Side-chain replacements in an antibody Fv modelled against a KaiB domain-containing protein

The starting design is an antibody Fv modelled against a bacterial KaiB domain-containing protein. All structures and effects on binding described here are computed, not measured.

Target sequence: MFQLRLYVAGQTQRSRDAMRDLSALLEATMAGRYSLVIVDVLKEPEQAREYDVFATPTLVKSNPPPVRKVVGNFRDPERVLAGLGMRP

Starting design: VH: QVQLVESGGGVVQPGRSLRLSCAASGFTIDDYSVHWVRQAPGKGLEWVALIFFFFDLKYYADSVKGRFTISRDNSKNTVYLQVNTLRAEDTALYYCARDNLRNRISTDPYFEYWGQGTLVTVSS VL: QSVLTQPPSVSAAPGQMVTISCSGSSSKVDLGGVSWYQHLPGTAPKLLIYDANKRPSGIPDRFSGSKSGTSVTLGITGLQTGDEADYYCGTKVSGSLGWVFGGGTKLTVL

Backbone model:
């Protein structure tokens, strides 16, 4: 079971694109094997501290170890999977 | 106390449109996804559509794709279902239901909270 | 045809037990995330079981769920006339974020 967190800053087009691209990737590659929590750092800024998140959008894989982060956008599935330590 | 109240049903002619409303209280639609489910006379429950918490990410059953549009207005804490180009088979009691997952997408959603439904009758 | 298959009807006398099956392809649905709903005419559907075998607060323990292989099962013991209803299983569709219900099972208490 992959534990994932997506950090965004408000309801912007960048945040919507991140969510759309990420949800498509996760359903294509990890269906039935993930949980994704969405954190809006404008509402809950303290939650970004746990994984030292300083930019949005940022995807964090908190489980399985090691912790991995992907920053910016999620349009390229191979880049995202490699960044999470998950060879496609 | 979590509550969902549907409205906007009625009797309409084929090819016409209605907008159904699902007014939520006891939670914010920013935090939880909302689904529409319908039951035609003598038929089972049919999932229709969902809109995710926080974002305008939307999914539809194949039977309504292209004709129905789900949307929300966070300032009114209300989800809408625009039902266009209505057909006789769209006659049903329409429920809204809250997804259990708060700010989360996972493999195990379920519906603990439902409205009482609003009736749409498509009649010539 | 429904991705989740249920028997169309089951029946038993008061005090007895019944089981209702719900089966589907693991490539299309996650049976571990199946939830069960009681639907009485004139009311909203009521959640009985989630995550295949868990009961929400307020549901009596005579309602139970189990999972075996390619199916999940709702069990109802100590049948009461008030249990006469339609029962639906449902779950998330694999590969999308959509949902699906089984065709429903009518329980008659004789």
């Amino acid at each position: 079971m992959f534990q994932l967190r997506l950090y965004v800053a408000g309801q912007t087009q960048r945040s919507r694109d991140a969510m759309r691209d990420l949800s498509a990737l996760l359903e294509a590659t990890m269906a039935g094997r993930y949980s994704l929590v969405i954190v809006d750092v404008l509402k809950e800024p303290e939650q970004a501290r746990e994984y030292d998140v300083f930019a949005t959008p940022t995807l964090v894989k908190s489980n399985p170890p090691p912790v991995r982060k992907v920053v910016g956008n999620f349009r390229d599935p191979e880049r995202v999977l490699a960044g999470l330590g998950m060879r496609p | 106390q979590v509550q969902l109240v549907e409205s906007g049903g009625g009797v309409v002619q084929p090819g016409r449109s209605l907008r159904l409303s699902c007014a939520a209280s006891g939670f914010t639609i920013d935090d939880y996804s909302v689904h529409w489910v319908r039951q035609a006379p003598g038929k089972g429950l049919e999932w229709v559509a969902l809109i995710f918490f926080f974002f305008d990410l939307k999914y539809y059953a194949d039977s309504v794709k292209g004709r129905f549009t789900i949307s929300r207005d966070n300032s009114k804490n209300t989800v809408y279902l625009q039902v266009n180009t209505l057909r006789a088979e769209d006659t049903a009691l329409y429920y809204c239901a809250r997804d259990n997952l708060r700010n989360r997408i996972s493999t195990d959603p379920y519906f603990e909270y439902w409205g009482q439904g609003t009736l749409v009758t498509v009649s010539s | 045809q429904s991705v989740l298959t249920q028997p169309p009807s089951v029946s038993a006398a008061p005090g007895q037990m019944v089981t209702i099956s719900c089966s589907g392809s693991s490539s299309k649905v996650d049976l571990g995330g199946v939830s069960w709903y009681q639907h009485l005419p004139g009311t909203a559907p009521k959640l009985l079981i989630y995550d295949a075998n868990k009961r929400p607060s307020g549901i009596p323990d005579r309602f139970s769920g189990s999972k075996s292989g390619t199916s999940v099962t709702l069990g109802i013991t100590g049948l009461q006339t008030g249990d006469e209803a339609d029962y639906y299983c449902g779950t998330k569709v694999s590969g999308s974020l959509g949902w699906v219900f089984g065709g429903g099972t009518k329980l008659t208490v004789l």

Binder residues are labelled HC (heavy chain) or LC (light chain), and unlabelled residues belong to the target. Numbering is sequential along each chain and follows no antibody scheme.

In CDR-H2, HC Phe53, Phe54 and Phe55 cover parts of the target's strands and the helix carrying Met19. CDR-H3 runs alongside a strand, with backbone hydrogen bonds from HC Asn103 to Ile38 and from HC Ile105 to Leu36. CDR-L3 gathers around helical Glu27, which forms a salt bridge with LC Lys92, while HC Asp30 in CDR-H1 pairs with Lys43. Each trial modifies the running best, initially this design.

Trial 1. For the LC D30N variant, predicted affinity relative to the running best stays about level. Neither aspartate nor asparagine makes a persistent contact from this CDR-L1 position, so the lost charge probably matters little. The replacement is not kept.

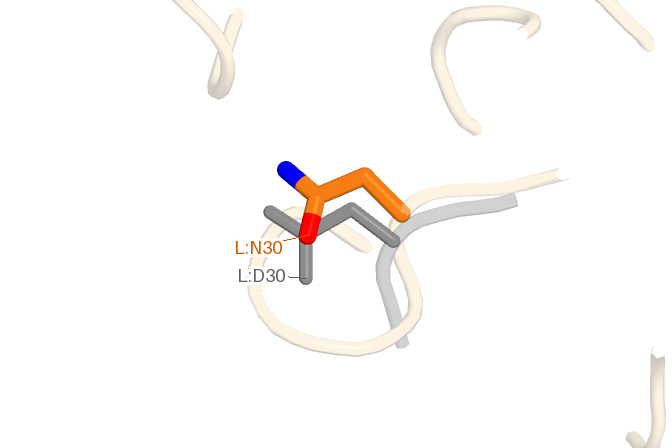
LC D30N, with no target residue near enough to draw; close-ups show old side chains in gray, new ones in orange and target residues in blue. Dashes in these pictures mark polar contacts in a single prediction; the description keeps to bonds found in a majority of the models.

Trial 2. Benchmarked against the running best, the variant with HC F55Q, HC R104S and LC G95R ranks far lower for predicted binding and is discarded. HC Phe55 lies against Ser15, Arg16, Met19 and Ile38. Glutamine hydrogen-bonds to Arg16 and the Thr12 backbone but leaves Met19 and Ile38, plausibly a poor exchange for nonpolar burial. HC Ser104 still touches Val37, while the backbone hydrogen bonds from LC positions 95 and 96 to Glu27 disappear. Any of the three replacements may contribute.

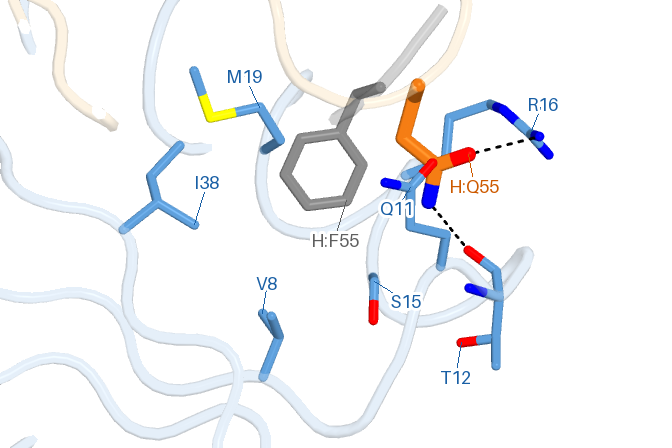
HC F55Q, with target Gln11, Thr12, Ser15, Arg16, Met19 and Ile38.

Trial 3. One would expect the LC L97H variant to bind more weakly than the running best, and it is dropped. In CDR-L3, histidine keeps leucine's contact with Glu27 and adds a hydrogen bond to Ser23, while HC Phe54 loses its backbone hydrogen bond to Gln11. The new bond may not repay the cost of shielding a polar ring from water.

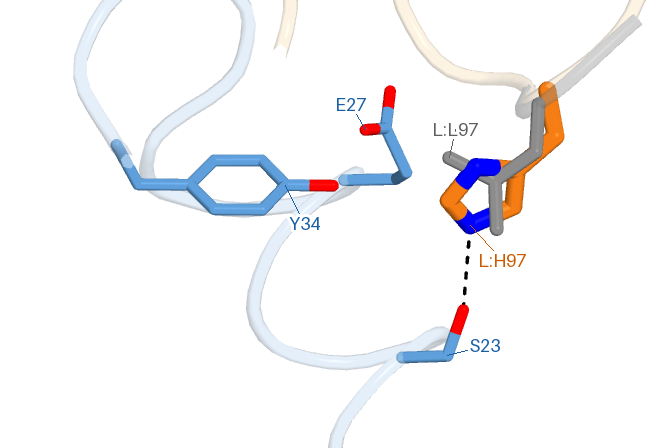
LC L97H, with target Ser23, Glu27 and Tyr34.

Trial 4. Under LC D30N, L31I and S94Y, predicted affinity moves upward, and this variant becomes the running best. LC Ser94 only grazes Glu27, whereas the larger tyrosine reaches loop residues Ala31 and Gly32. HC Leu57 also gains contact with Arg20. Neither CDR-L1 position engages the target consistently, before or after. The added tyrosine surface is a plausible explanation, although it is not tested alone.

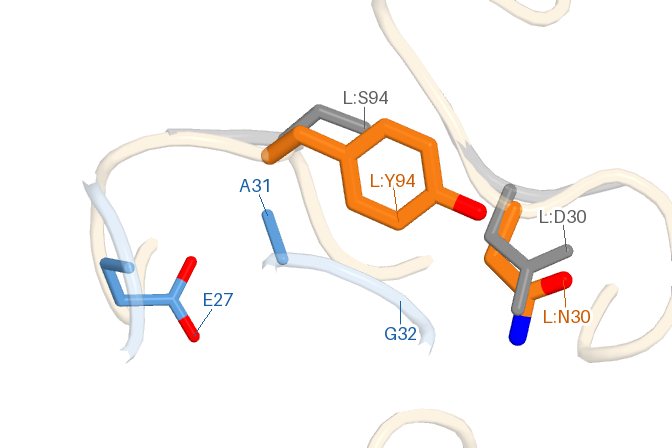
LC S94Y and D30N, with target Glu27, Ala31 and Gly32.

Trial 5. Judged against the running best, the variant with HC F52Q, F53H and L57M and LC S96T has a far looser predicted hold, and it is set aside. HC His53 gives up phenylalanine's contact with Ile38, and HC Met57 keeps Arg20 but loses Met19. The unchanged HC Phe54 leaves Val8 and Gly10. HC position 52 and LC position 96 make little contact in either form. Together, the replacements appear to unsettle the hydrophobic face of CDR-H2.

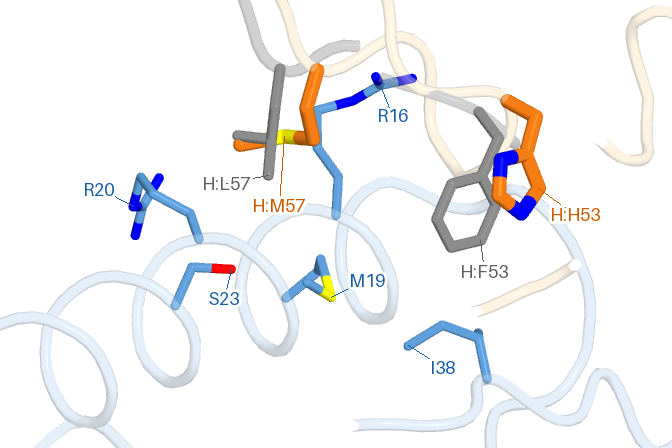
HC L57M and F53H, with target Arg16, Met19, Arg20, Ser23 and Ile38.

Trial 6. For the HC T107P variant, the interface is predicted to bind better, and the replacement is carried forward. Threonine at this CDR-H3 position touches Gly32, and proline touches both Gly32 and Met1. Its ring adds nonpolar contact and restricts the backbone, which may steady the loop beside the target strand.

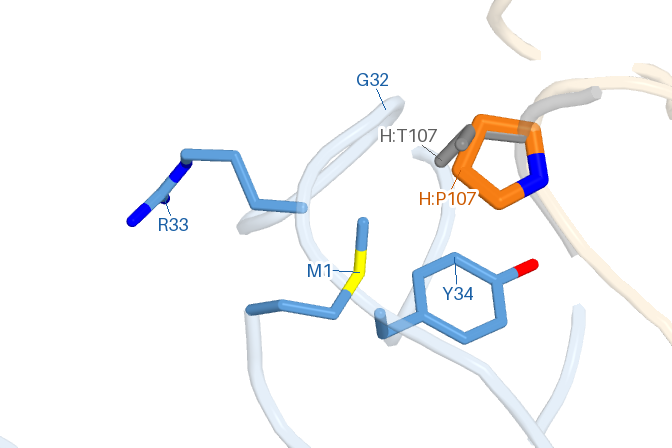
HC T107P, with target Met1, Gly32, Arg33 and Tyr34.

Trial 7. For the variant with HC D30E, S106L and P107I and LC Y94W, predicted affinity falls far below the running best, which stands. The complex cannot be modelled reliably, so the new contacts are unknown. The replacements alter HC Asp30, which bonds to Gln11 and Lys43, the lightly engaged HC Ser106, and both residues resting against Gly32. All four add bulk, but crowding remains a conjecture.

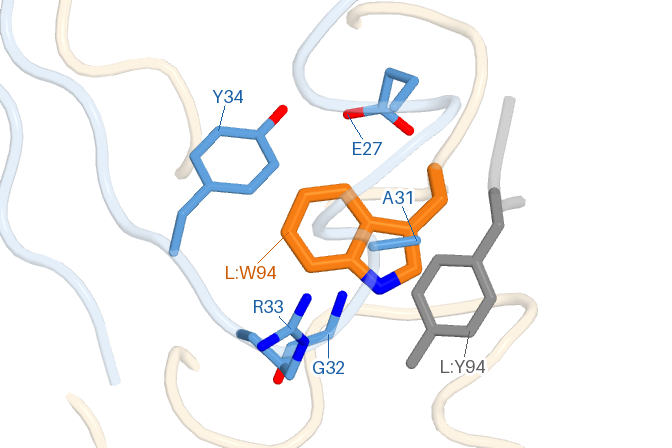
LC Y94W, with target Glu27, Ala31, Gly32, Arg33 and Tyr34.

Trial 8. Benchmarked against the running best, the HC F52L variant ranks higher for predicted binding and takes its place. Both side chains touch Met19 from CDR-H2. The salt bridge from HC Asp30 to Lys43 and the backbone hydrogen bond from HC Phe54 to Gln11 are lost. The contacts do not explain the gain, though the smaller leucine may fit more easily beside the methionine.

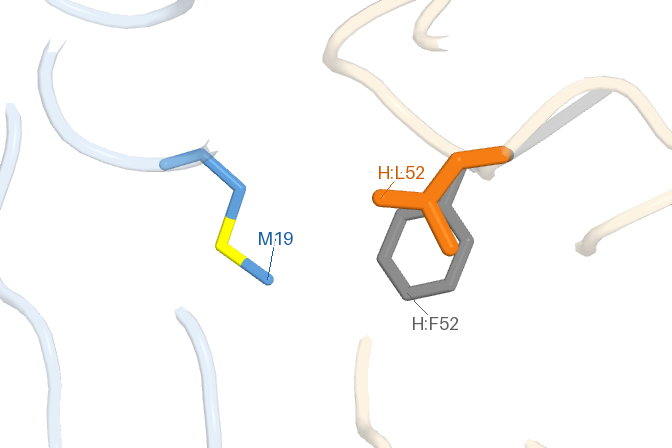
HC F52L, with target Met19.

Trial 9. One would expect the LC S96T variant to bind about as tightly as the running best. Serine and threonine both only skim Glu27, so the extra methyl group seems to find little to bury. Serine stays.

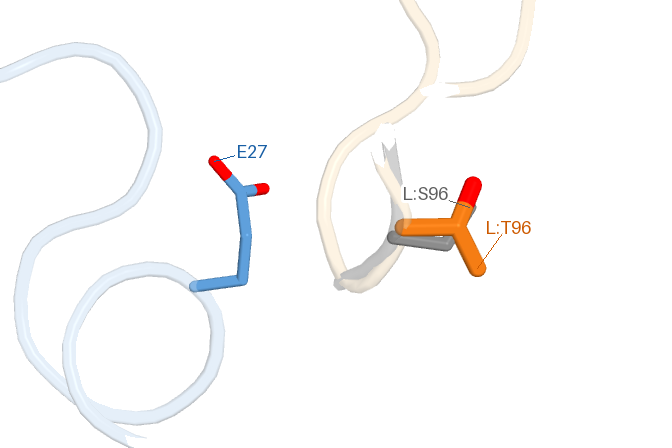
LC S96T, with target Glu27.

Trial 10. Under HC D56Q, N103M and I105L and LC Y94K, predicted affinity moves upward, and all four are carried forward. HC Met103 keeps the backbone hydrogen bond to Ile38 and adds nonpolar contact with that residue. HC Leu105 preserves isoleucine's contacts with Met19, Tyr34 and Leu36, including the backbone bond. HC Gln56 comes within marginal reach of Gln11, LC Lys94 keeps Ala31 but not Gly32, and HC Tyr59 loses a hydrogen bond to Ser23. Better coverage of Ile38 may help, but individual contributions cannot be separated.

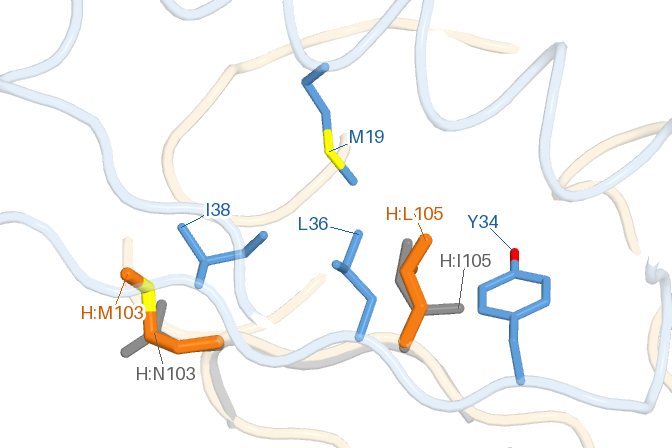
HC I105L and N103M, with target Met19, Tyr34, Leu36 and Ile38.

Trial 11. Judged against the running best, the LC S96N variant's predicted hold is neither appreciably firmer nor looser, and it is not adopted. Asparagine, like serine and threonine, only brushes Glu27, suggesting that these small polar side chains are interchangeable here.

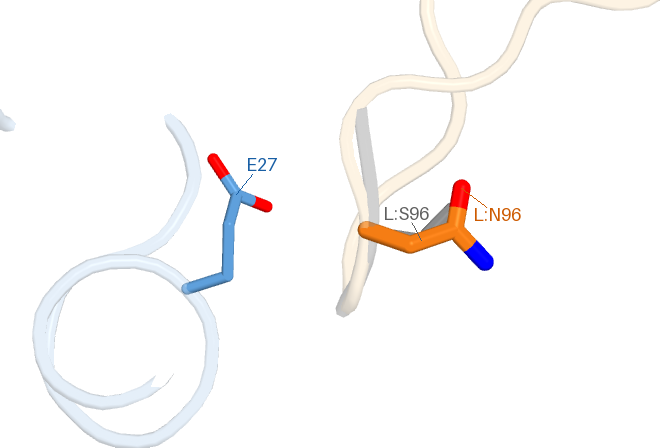
LC S96N, with target Glu27.

Trial 12. For the variant with HC P107L and LC N30H and L97V, the interface is predicted to bind worse, leaving the running best unchanged. HC Leu107 still touches Met1 and Gly32 but lacks proline's backbone constraint. The shorter LC Val97 no longer reaches Glu27, and LC His30 loses asparagine's slight contact with Gly32. A more flexible loop, the lost contacts or both could be responsible.

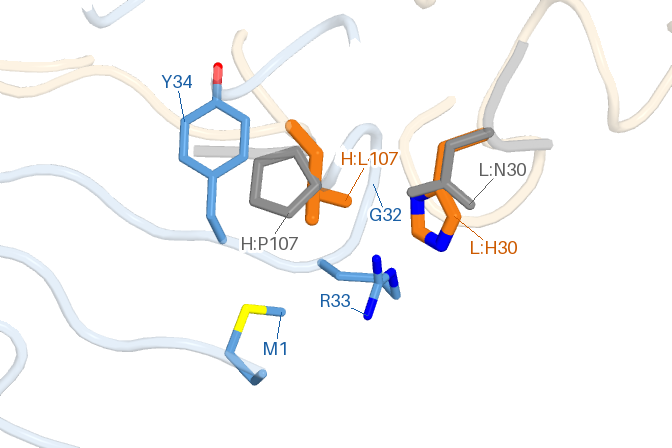
HC P107L and LC N30H, with target Met1, Gly32, Arg33 and Tyr34.

Trial 13. For the HC L105K variant, predicted affinity relative to the running best falls sharply, and leucine is retained. Leucine sits among Met19, Tyr34 and Leu36, whereas lysine holds no lasting contact, not even the backbone bond to Leu36. HC Arg104 also leaves Val37, HC Pro107 leaves Met1, and LC Gly95 loses its bond to Glu27. This largely nonpolar site probably cannot accommodate a charge, and the disturbance spreads.

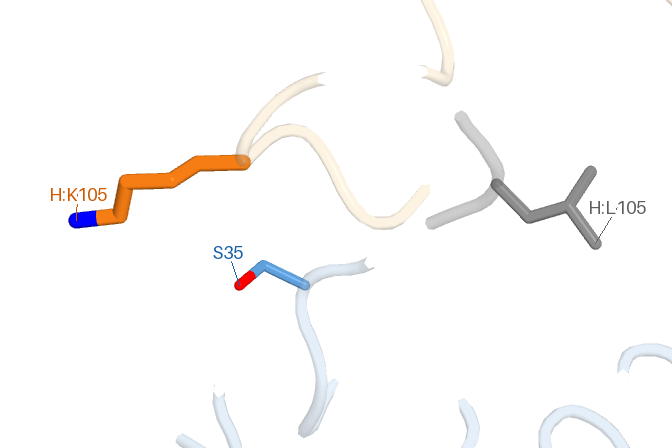
HC L105K, with the old binder laid onto the new pose and target Ser35 drawn.

Trial 14. Benchmarked against the running best, the variant with HC L57W and LC K92H, K94R and S96E ranks lower for predicted binding and is not kept. HC Trp57 adds Ser23 to leucine's contacts with Met19 and Arg20, and HC Asp30 regains its salt bridge. However, LC His92 forfeits the salt bridge to Glu27, LC Glu96 brings a like charge near that residue, and LC Arg94 only grazes Ala31 and Gly32. HC Leu52, HC Leu105 and LC Leu97 also lose contacts. Poorer charge matching around Glu27 is one possible cause.

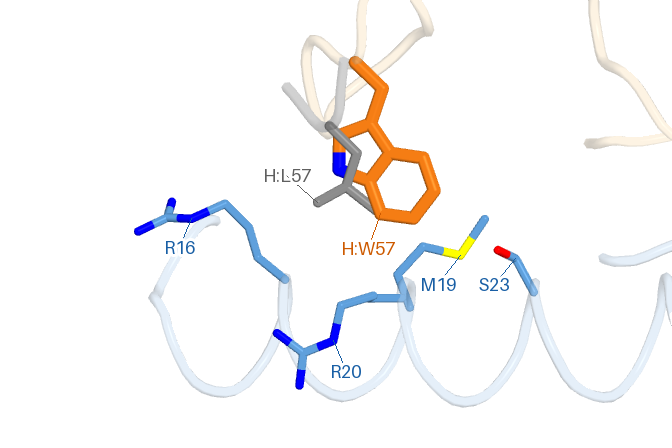
HC L57W, with target Arg16, Met19, Arg20 and Ser23.

Trial 15. One would expect the HC F53E variant to bind more weakly than the running best, so phenylalanine stays. Its ring rests against Ile38, which glutamate scarcely reaches. A carboxylate is a poor partner for isoleucine, and the return of the salt bridge from HC Asp30 to Lys43 apparently does not compensate.

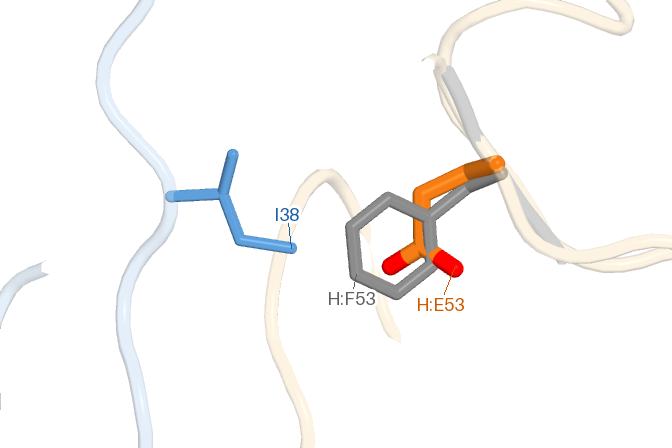
HC F53E, with target Ile38.

Trial 16. Under HC F53Y, F55Y and L105K and LC L97I, predicted affinity moves far downward, and the variant is discarded. No dependable placement emerges for residues that previously covered Ile38, Met19, Leu36 and Glu27. HC L105K alone causes a large predicted loss in trial 13, so little can be concluded about the tyrosines or the isoleucine.

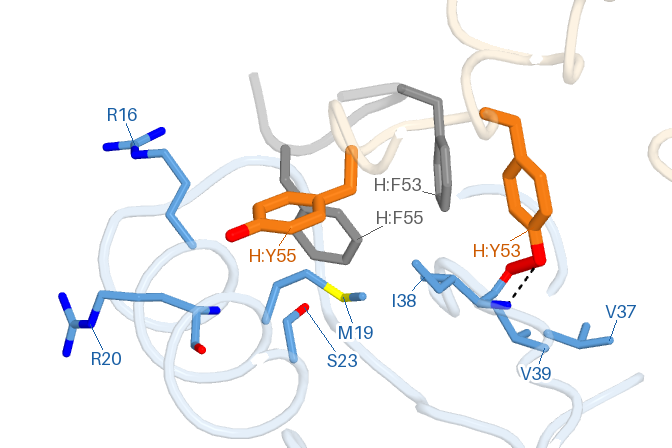
HC F55Y and F53Y, with target Arg16, Met19, Arg20, Ser23, Val37 and Ile38.

Trial 17. Judged against the running best, the HC F54G variant's predicted hold is far looser, and it is dropped. Phenylalanine spans Val8, Gly10, Gln11 and Asp40, while glycine makes only a backbone hydrogen bond to Gln11. The loss probably reflects the missing ring surface, perhaps compounded by a more flexible loop.

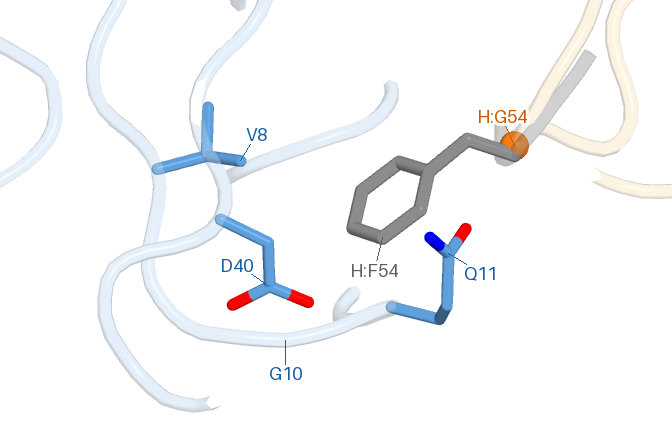
HC F54G, with target Val8, Gly10, Gln11 and Asp40.

The best design overall comes from trial 10. It differs from the start by HC F52L, D56Q, N103M, I105L and T107P and LC D30N, L31I and S94K. Its interface is modelled with confidence, and its predicted binding is far better than that of the starting design.

Final design: VH: QVQLVESGGGVVQPGRSLRLSCAASGFTIDDYSVHWVRQAPGKGLEWVALILFFFQLKYYADSVKGRFTISRDNSKNTVYLQVNTLRAEDTALYYCARDNLRMRLSPDPYFEYWGQGTLVTVSS VL: QSVLTQPPSVSAAPGQMVTISCSGSSSKVNIGGVSWYQHLPGTAPKLLIYDANKRPSGIPDRFSGSKSGTSVTLGITGLQTGDEADYYCGTKVKGSLGWVFGGGTKLTVL

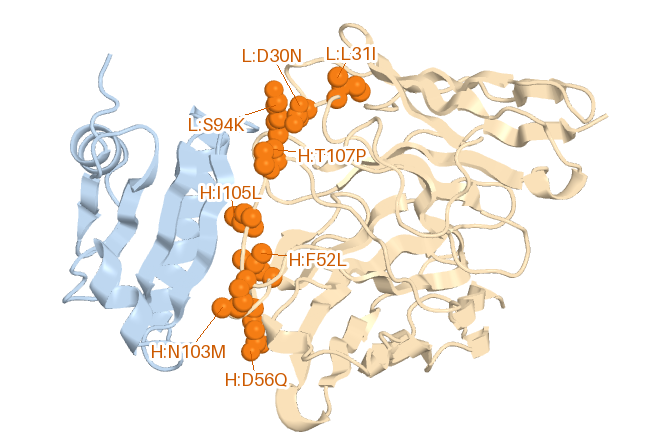
The whole final complex, with the target in pale blue, the binder in pale orange and side chains that differ from the start as orange spheres.

The predictions favor a binder that covers the nonpolar surface around Met19, Leu36 and Ile38 while pairing its backbone with the target strand. The clearest preferences are an aliphatic residue at HC 105, phenylalanine at HC 53 and 54, leucine at HC 52 and proline at HC 107. Phenylalanine at HC 55 and methionine at HC 103 also appear suitable, though the evidence comes from combined replacements.

Around Glu27, the predictions favor leucine over histidine at LC 97 and, less certainly, lysine at LC 92, while LC 96 tolerates serine, threonine or asparagine. They argue against lysine at HC 105, glutamate at HC 53, removing the ring at HC 54, and trading nonpolar coverage for extra hydrogen bonds.